Design review of a minibinder against a Lactobacillales minor capsid protein

A tryptophan on a target helix is the most distinctive residue of this site. Two aspartates flank it along the same helix, and a strand and loop with nonpolar side chains run alongside. The target is a minor capsid protein from Lactobacillales, possibly a single domain of it, and the binder is a 75-residue helical miniprotein. All structures and binding effects described here are computed, and none has been measured.

Target sequence: MDLTERLVESINTIIDLPIKCKIGYLTKAETLCAYPLPGGRTLSEDWAGNKERESQFEIGITTKDQKLADQTLWKIANHIDRLQDTHGLVSRDQGFELETIELTGMPYISDQDIQGYSTYLLTIKIMYLQRSERI

Starting binder sequence: MSPEARARRARRAKFFQELAMFRLNVVANGHKRGEFDPELFAEGKRQLEEIKRRFPGFDYSALERRIERIERAVQ

In silico complex, binder last:
Amino acid sequence: MDLTERLVESINTIIDLPIKCKIGYLTKAETLCAYPLPGGRTLSEDWAGNKERESQFEIGITTKDQKLADQTLWKIANHIDRLQDTHGLVSRDQGFELETIELTGMPYISDQDIQGYSTYLLTIKIMYLQRSERI
Amino acid sequence: MSPEARARRARRAKFFQELAMFRLNVVANGHKRGEFDPELFAEGKRQLEEIKRRFPGFDYSALERRIERIERAVQ
């Protein structure tokens, strides 16, 4: 099921995105990452084993430059908000069908680390139908 | 509009208000360091007008006061 891959791919279509987004954890260098958060849940399951799922994702930027962080978060937020109306995440392996995608977390700023980097975070919630694997 | 759609719209409006406040705080912090960015501030003001158009009927006074304080500080 390729939800995370499609999300990151979608973010990387943003025109003039300053940093390419990758799946994974933030590093101390300038990075933009997206990753699923723990605590996803099944809202319902049908007779064939298809599940309505709710998952949260975190999108984070590590940088010394508050202006860069602001510009990047704003571009990502506008992009994600438009996806709510367009069903803009489409599985390539038929593993999921998007139901909703919503911006949920306030931007968060960590204190600067010893090298001057701060971390800026944005949280989204994705509700989707997860297709069962048939045998 | 359903109650769920109305609640989602309110959450969207709140999120973009907080994001707009974040940008204004970046501008204000830059000014305190002697690094005022007038283009970023102008963009922040434009963003507020767009948010008000996209999400009418919410209270934007906190953001407007933040802008006024920044305008006075950079005079």
């Amino acid at each position: 099921m390729d939800l995370t891959e499609r999300l990151v791919e979608s973010i990387n279509t943003i025109i003039d995105l300053p940093i390419k987004c990758k799946i994974g954890y933030l590093t101390k260098a300038e990075t933009l990452c997206a990753y699923p958060l723990p605590g996803g849940r099944t809202l319902s399951e049908d007779w064939a084993g298809n599940k309505e799922r709710e998952s949260q994702f975190e999108i984070g930027i590590t940088t010394k430059d508050q202006k860069l962080a602001d510009q990047t978060l704003w571009k990502i937020a506008n992009h994600i908000d438009r996806l709510q109306d367009t069903h803009g995440l489409v599985s390539r392996d038929q593993g999921f069908e998007l139901e909703t995608i919503e911006l949920t977390g306030m931007p968060y700023i960590s204190d600067q680390d010893i090298q001057g980097y701060s971390t800026y975070l944005l949280t989204i919630k994705i509700m989707y139908l997860q297709r069962s694997e048939r045998i | 509009m359903s109650p769920e759609a109305r609640a989602r719209r309110a959450r969207r409006a709140k999120f973009f208000q907080e994001l707009a406040m974040f940008r204004l705080n970046v501008v204000a912090n830059g000014h305190k360091r002697g690094e005022f960015d007038p283009e970023l501030f102008a963009e922040g003001k434009r963003q507020l007008e767009e948010i008000k158009r996209r999400f009418p009927g919410f209270d934007y006074s906190a953001l407007e006061r933040r802008i006024e304080r920044i305008e006075r500080a950079v005079q």

The tryptophan is the target's W74, and the aspartates are D70 and D81. The binder lays its first helix along the site, presenting F15, F16, L19 and F22, while its second helix contributes Q47 and R54. Every mutation is in the binder, and each trial starts from, and is compared with, the best design so far.

Trial 1 makes two changes, F16Y and D37Q, and the predicted outcome is a decline in binding. The binder's F16 packs against the target's W74, A77, D81 and L103. Tyrosine adds hydrogen bonds to N78 and the A77 backbone but gives up the packing on A77 and L103, while Q37 loses the salt bridge to the target's K67. Either loss could outweigh the new bonds, and the pair is dropped.

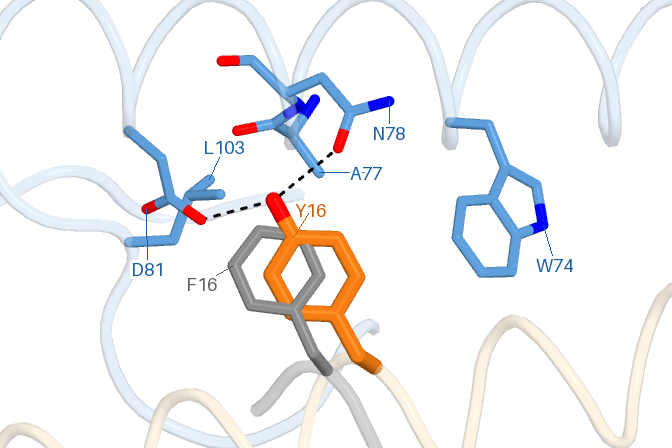
F16Y with the target's W74, A77, N78, D81 and L103; in the close-ups, the old side chain is gray, the new one orange and the target's residues blue. Throughout, dashed lines are the polar contacts of just the one model drawn; the text counts only contacts that most of the models share.

In trial 2, binding under F22I is predicted to be preserved. Isoleucine leaves the target's D70, L73 and Y120, keeps I109 and picks up P107, while the binder's L19 gains contact with L73. One set of nonpolar contacts appears to substitute for another. With no advantage to the change, F22 stays.

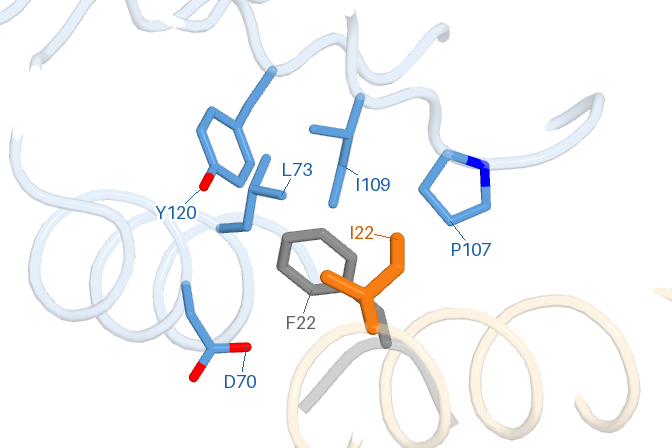
F22I with the target's D70, L73, P107, I109 and Y120.

In trial 3, predicted affinity after R11K and F22D stands below that of the best design so far. Position 11 trades a salt bridge with the target's E102 for a place near the like charge of K125. Aspartate at 22 sheds the ring's packing and only grazes D70, itself an acid. Both changes look unfavorable, and neither is kept.

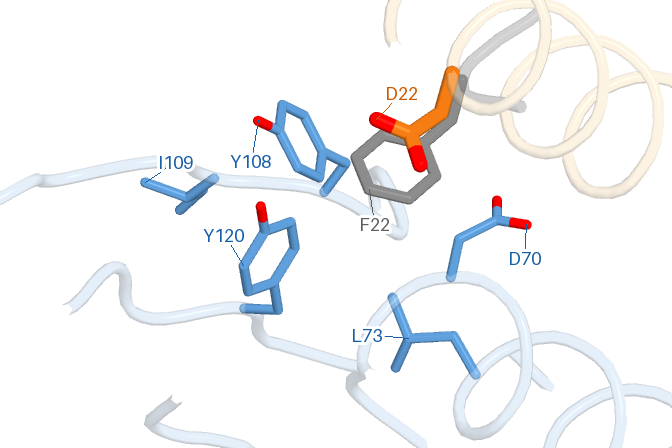
F22D with the target's D70, L73, I109 and Y120.

Under the Q47E variant of trial 4, the modelled interaction is essentially unaffected. Glutamate rests on the target's W74 as glutamine does, suggesting that this contact depends little on whether the side chain ends in an amide or an acid. Q47 remains.

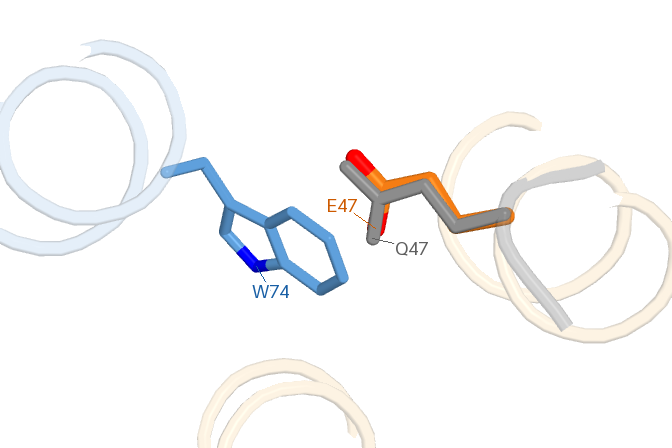
Q47E with the target's W74.

If L19V and Q47I are introduced, as in trial 5, binding is expected to weaken. V19 still meets the target's W74 and P107, I47 still meets W74, and the binder's R8 and R54 even gain polar contacts. The contacts do not explain the decline, although shorter, beta-branched valine may fit less snugly than leucine. Both mutations are discarded.

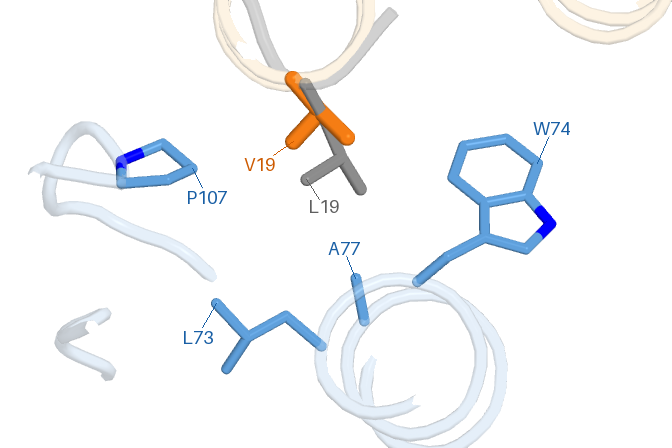
L19V with the target's L73, W74, A77 and P107.

Trial 6 brings in R23H and L40Y, and the predicted outcome is an improvement. Histidine replaces the salt bridge to the target's D70 with a hydrogen bond and still packs there. On the second helix, where L40 hardly reaches the target, tyrosine lies against K67 and also hydrogen-bonds to D70. Elsewhere, the binder's F16 and R54 gain contacts with N78, and L19 with L73. Fuller coverage around K67 and D70 may account for the gain, though neither mutation can be credited alone. Both are carried forward.

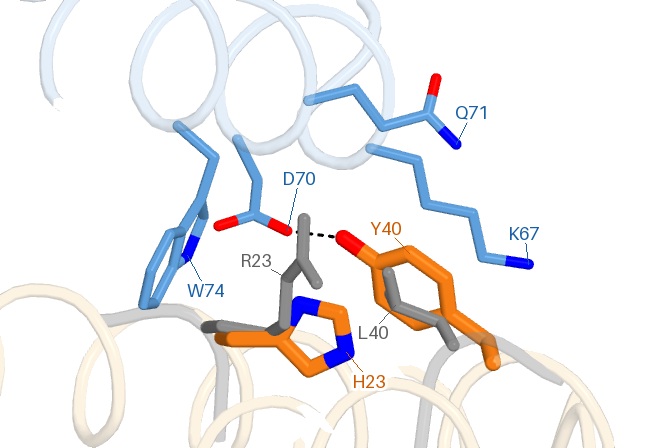
R23H and L40Y with the target's K67, D70, Q71 and W74.

In trial 7, computed binding under Q47N holds steady. The shorter amide still reaches the target's W74, so position 47 seems to tolerate a small change in length as well as in charge. Q47 is again retained.

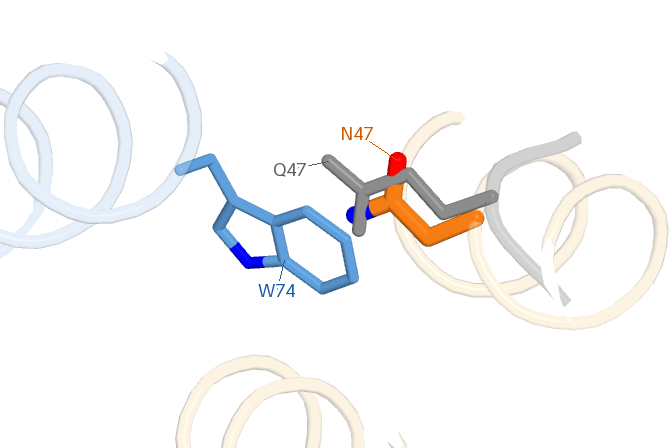
Q47N with the target's W74.

In trial 8, predicted affinity after E18F and F22L stands level with that of the best design so far. E18 makes only glancing contact with the target's M106, whereas F18 spreads over M106, P107 and I109. L22 keeps I109 but lets go of D70 and Y120. The gain and loss may cancel, or both may be minor. Neither mutation is adopted.

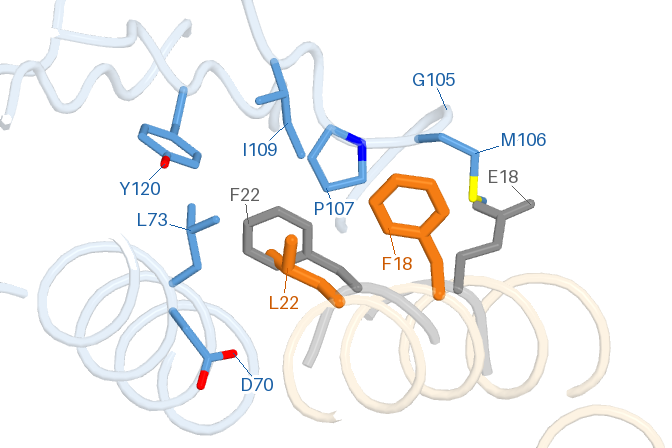
E18F and F22L with the target's D70, M106, P107, I109 and Y120.

Under trial 9's R54Q, the interaction is expected to be about the same. Glutamine loses both the hydrogen bond to the target's N78 and the salt bridge to D81, and some packing by the binder's F16, L19 and I51 also lapses. Polar contacts often yield little net benefit because water competes for them, which may apply here. R54 stays.

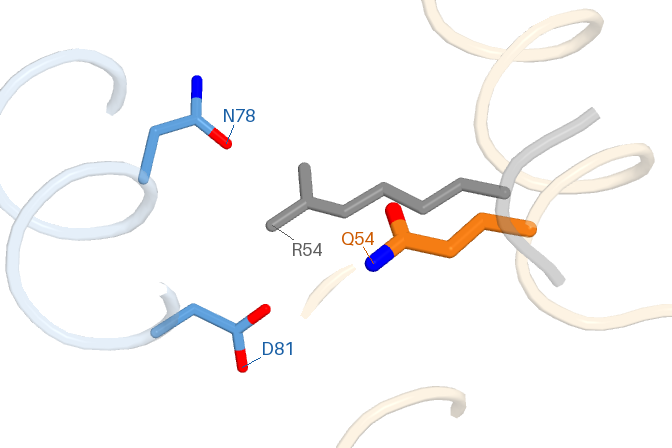
R54Q with the target's N78 and D81.

If R9Q and F41L are introduced, as in trial 10, binding is predicted to improve. Neither position holds a stable contact with the target before or after, so the contacts offer no explanation. An indirect effect on the binder's own charge or helix packing is possible. Both mutations join the best design so far.

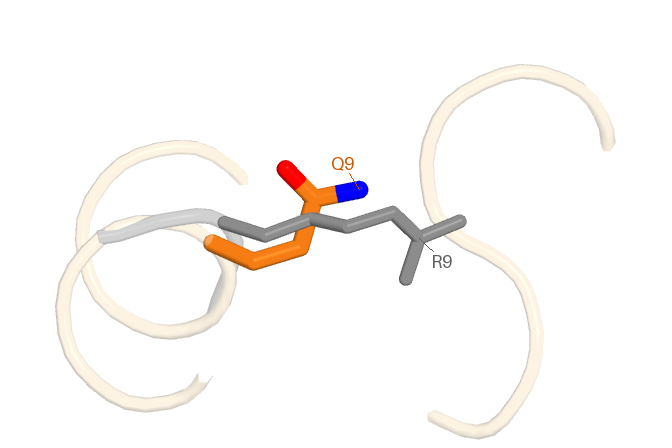
R9Q, with no target residue close enough to be drawn.

Trial 11 makes a single change, F16S, and the predicted outcome is a steep decline. The phenylalanine spans the target's W74, A77, N78, D81 and L103, but serine only brushes W74. The binder's R8 and R12 form new salt bridges to the target's D85 without making up the loss. This points to the packing of the F16 ring as a main support of the interface, and F16 is kept.

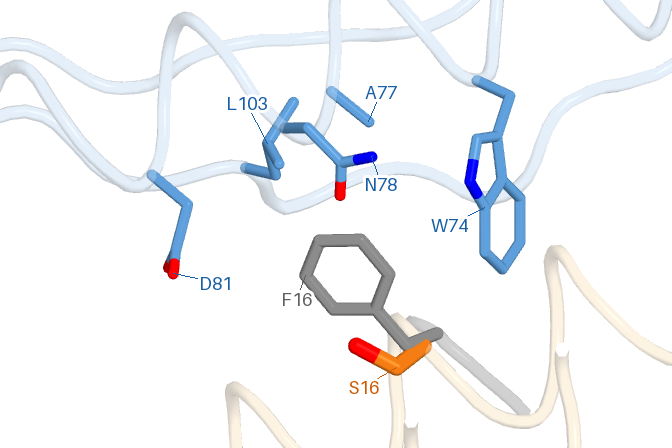
F16S with the target's W74, A77, N78, D81 and L103.

In trial 12, binding under R8I and A20K is predicted to be severely impaired. Beforehand, R8 lies just within reach of the target's Q84, I101 and E102, and A20 just within reach of W74. The variant cannot be placed reliably on the target, so its contacts are unknown. A long, charged lysine might crowd W74, but that is conjecture, and R8I could also be responsible. Both are dropped.

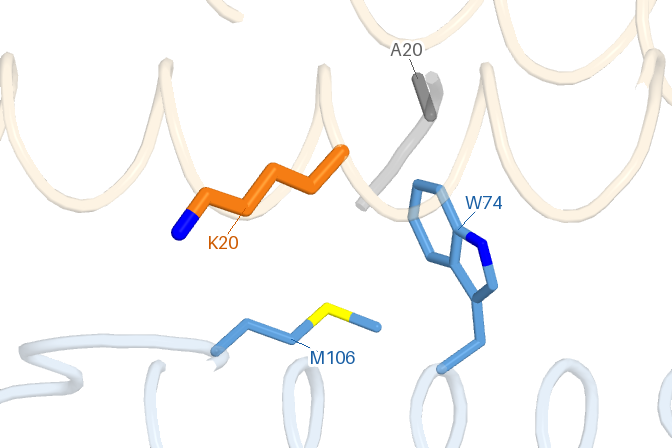
A20K, overlaid on the earlier design's pose, with the target's W74 and M106.

In trial 13, predicted affinity after F16D and Y40E stands far below that of the best design so far. Aspartate at 16 keeps only the target's W74 and brings a negative charge to a site bordered by D81. E40 gives up tyrosine's packing and its bond to D70 for a salt bridge to K67, while the binder's D37 loses its own bridge to that lysine. Given trial 11, removing the F16 ring could be enough to explain the result. Neither mutation is kept.

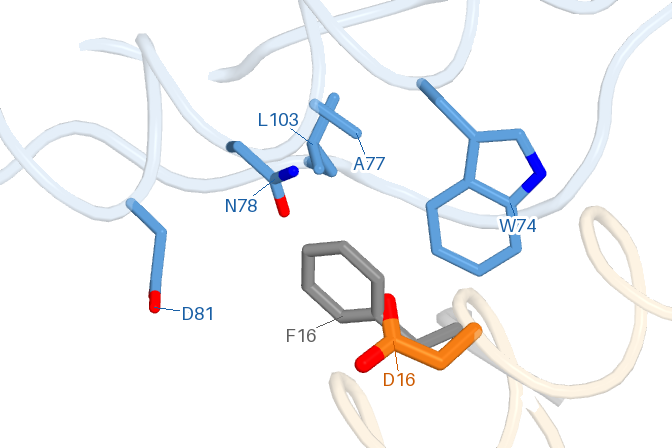
F16D with the target's W74, A77, N78, D81 and L103.

Under the Y40F and F55L variant of trial 14, the modelled interaction is little changed. F40 cannot hydrogen-bond to the target's D70, but it packs along K67, D70 and Q71. Position 55, in a binder loop, has no lasting target contact in either form. The ring at 40 therefore seems to matter more than its hydroxyl. Y40 and F55 remain.

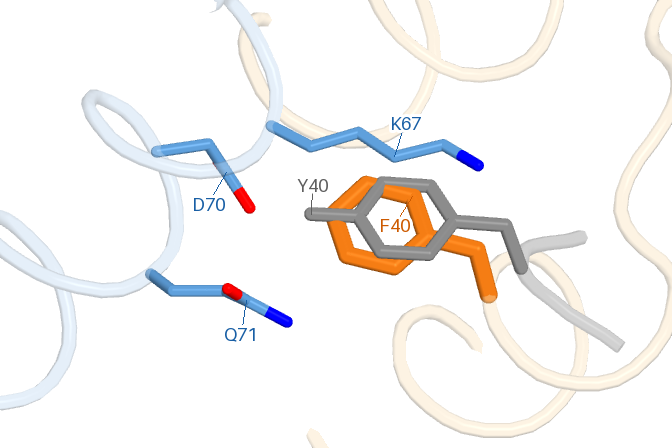
Y40F with the target's K67, D70 and Q71.

If F16W and L19E are introduced, as in trial 15, binding is expected to weaken sharply. W16 touches the same target residues as F16. E19 keeps W74 and M106 but loses L73 and puts its charge near the target's D70, and the binder's I51 and R54 lose contacts with W74 and N78, respectively. An acid in this nonpolar seat is a plausible cause, though the bulk of tryptophan may contribute. The pair is discarded.

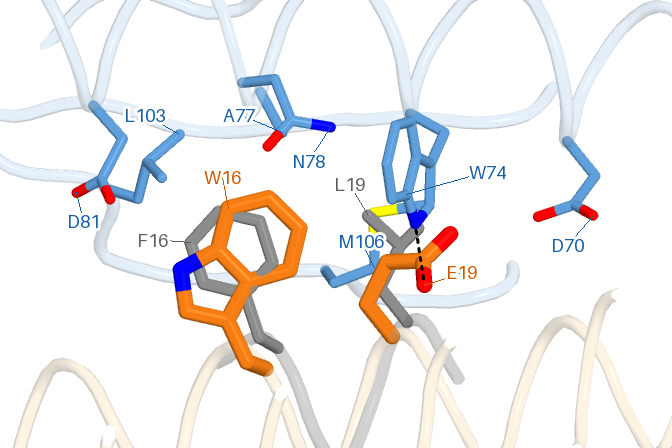
F16W and L19E with the target's D70, W74, A77, D81, L103 and M106.

Trial 16 makes the change F16T, and the predicted outcome is a decline. Threonine packs on the target's W74 but falls short of A77, N78, D81 and L103, and the binder's I51 slips off W74. The penalty is milder than with serine, perhaps because the extra methyl group preserves some packing. F16 stays.

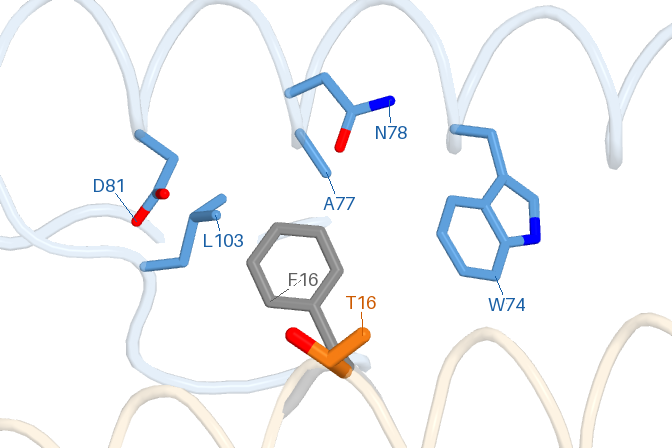
F16T with the target's W74, A77, N78, D81 and L103.

In trial 17, computed binding under F22M and Y40N is greatly impaired. Methionine moves from the target's D70 and Y120 to P107 and I109. N40 makes no sustained contact, and the binder's V26 also comes away from K67. Since a similar shift by isoleucine at 22 is tolerated in trial 2, losing the ring at 40 is the likelier cause, though it is not tested alone. Both mutations are dropped.

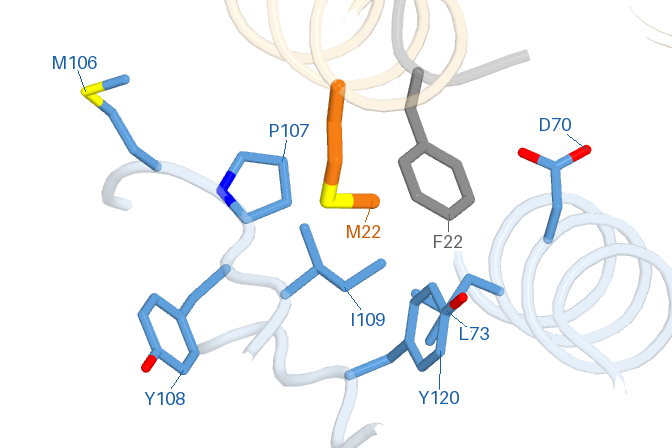
F22M with the target's D70, M106, P107, I109 and Y120.

In trial 18, predicted affinity after R8A and F16P stands far below that of the best design so far. A8 loses what little contact arginine has, and P16 scarcely meets the target's W74. The salt bridge from the binder's R11 to E102 also disappears. Proline removes the ring and, lacking a backbone NH, may distort the first helix, which makes it the main suspect. Neither change is kept.

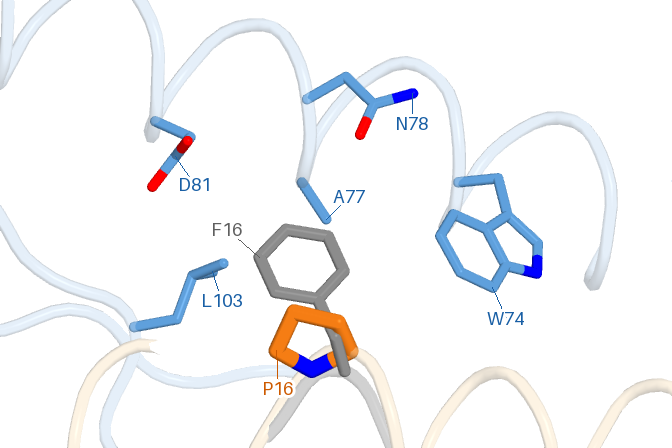
F16P with the target's W74, A77, N78, D81 and L103.

Under the F15V variant of trial 19, interaction with the target is predicted to be favored. Valine gives up the target's A77 and sits along the strand at L103, T104 and G105. The binder's E18 gains a hydrogen bond to the M106 backbone, and F22 gains contact with A69. A smaller side chain may let the helix settle closer to the strand. F15V is carried forward.

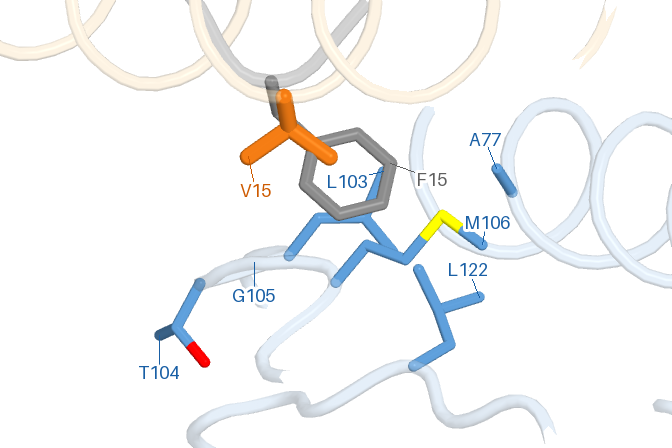
F15V with the target's A77, L103, T104, G105 and M106.

The best design overall combines R9Q, F15V, R23H, L40Y and F41L. It is predicted to bind far better than the starting design, and its interface is modelled with confidence.

Final binder sequence: MSPEARARQARRAKVFQELAMFHLNVVANGHKRGEFDPEYLAEGKRQLEEIKRRFPGFDYSALERRIERIERAVQ

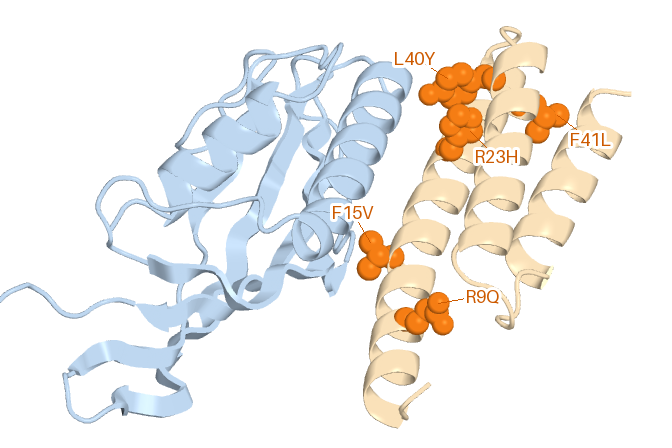
The whole final complex, with the target in pale blue, the binder in pale orange and the side chains that differ from the start as orange spheres.

For this target, the predictions favor above all a phenylalanine at binder position 16, reaching from the target's W74 across A77 to L103. Every variant that replaces it fares worse, although only serine and threonine are tested alone. Beside it they favor valine over phenylalanine at 15, against the target's strand, and leucine at 19, against L73, W74 and M106. Around the target's K67 and D70, they favor an aromatic ring at 40, accompanied by histidine at 23. Position 22 accepts phenylalanine or isoleucine, and leucine alongside F18.

The binder's polar contacts appear more flexible at 47 and 54, while the salt bridges from R11 to the target's E102 and from D37 to K67 are never mutated alone and are prudent to keep. Q9 and L41 are favored as a pair for reasons the contacts do not reveal. The predictions argue against small polar residues or proline at 16, against combining I8 with K20 and, on the evidence of paired mutations, against acids at 16, 19 or 22, where the binder packs close to the target's D70 and D81.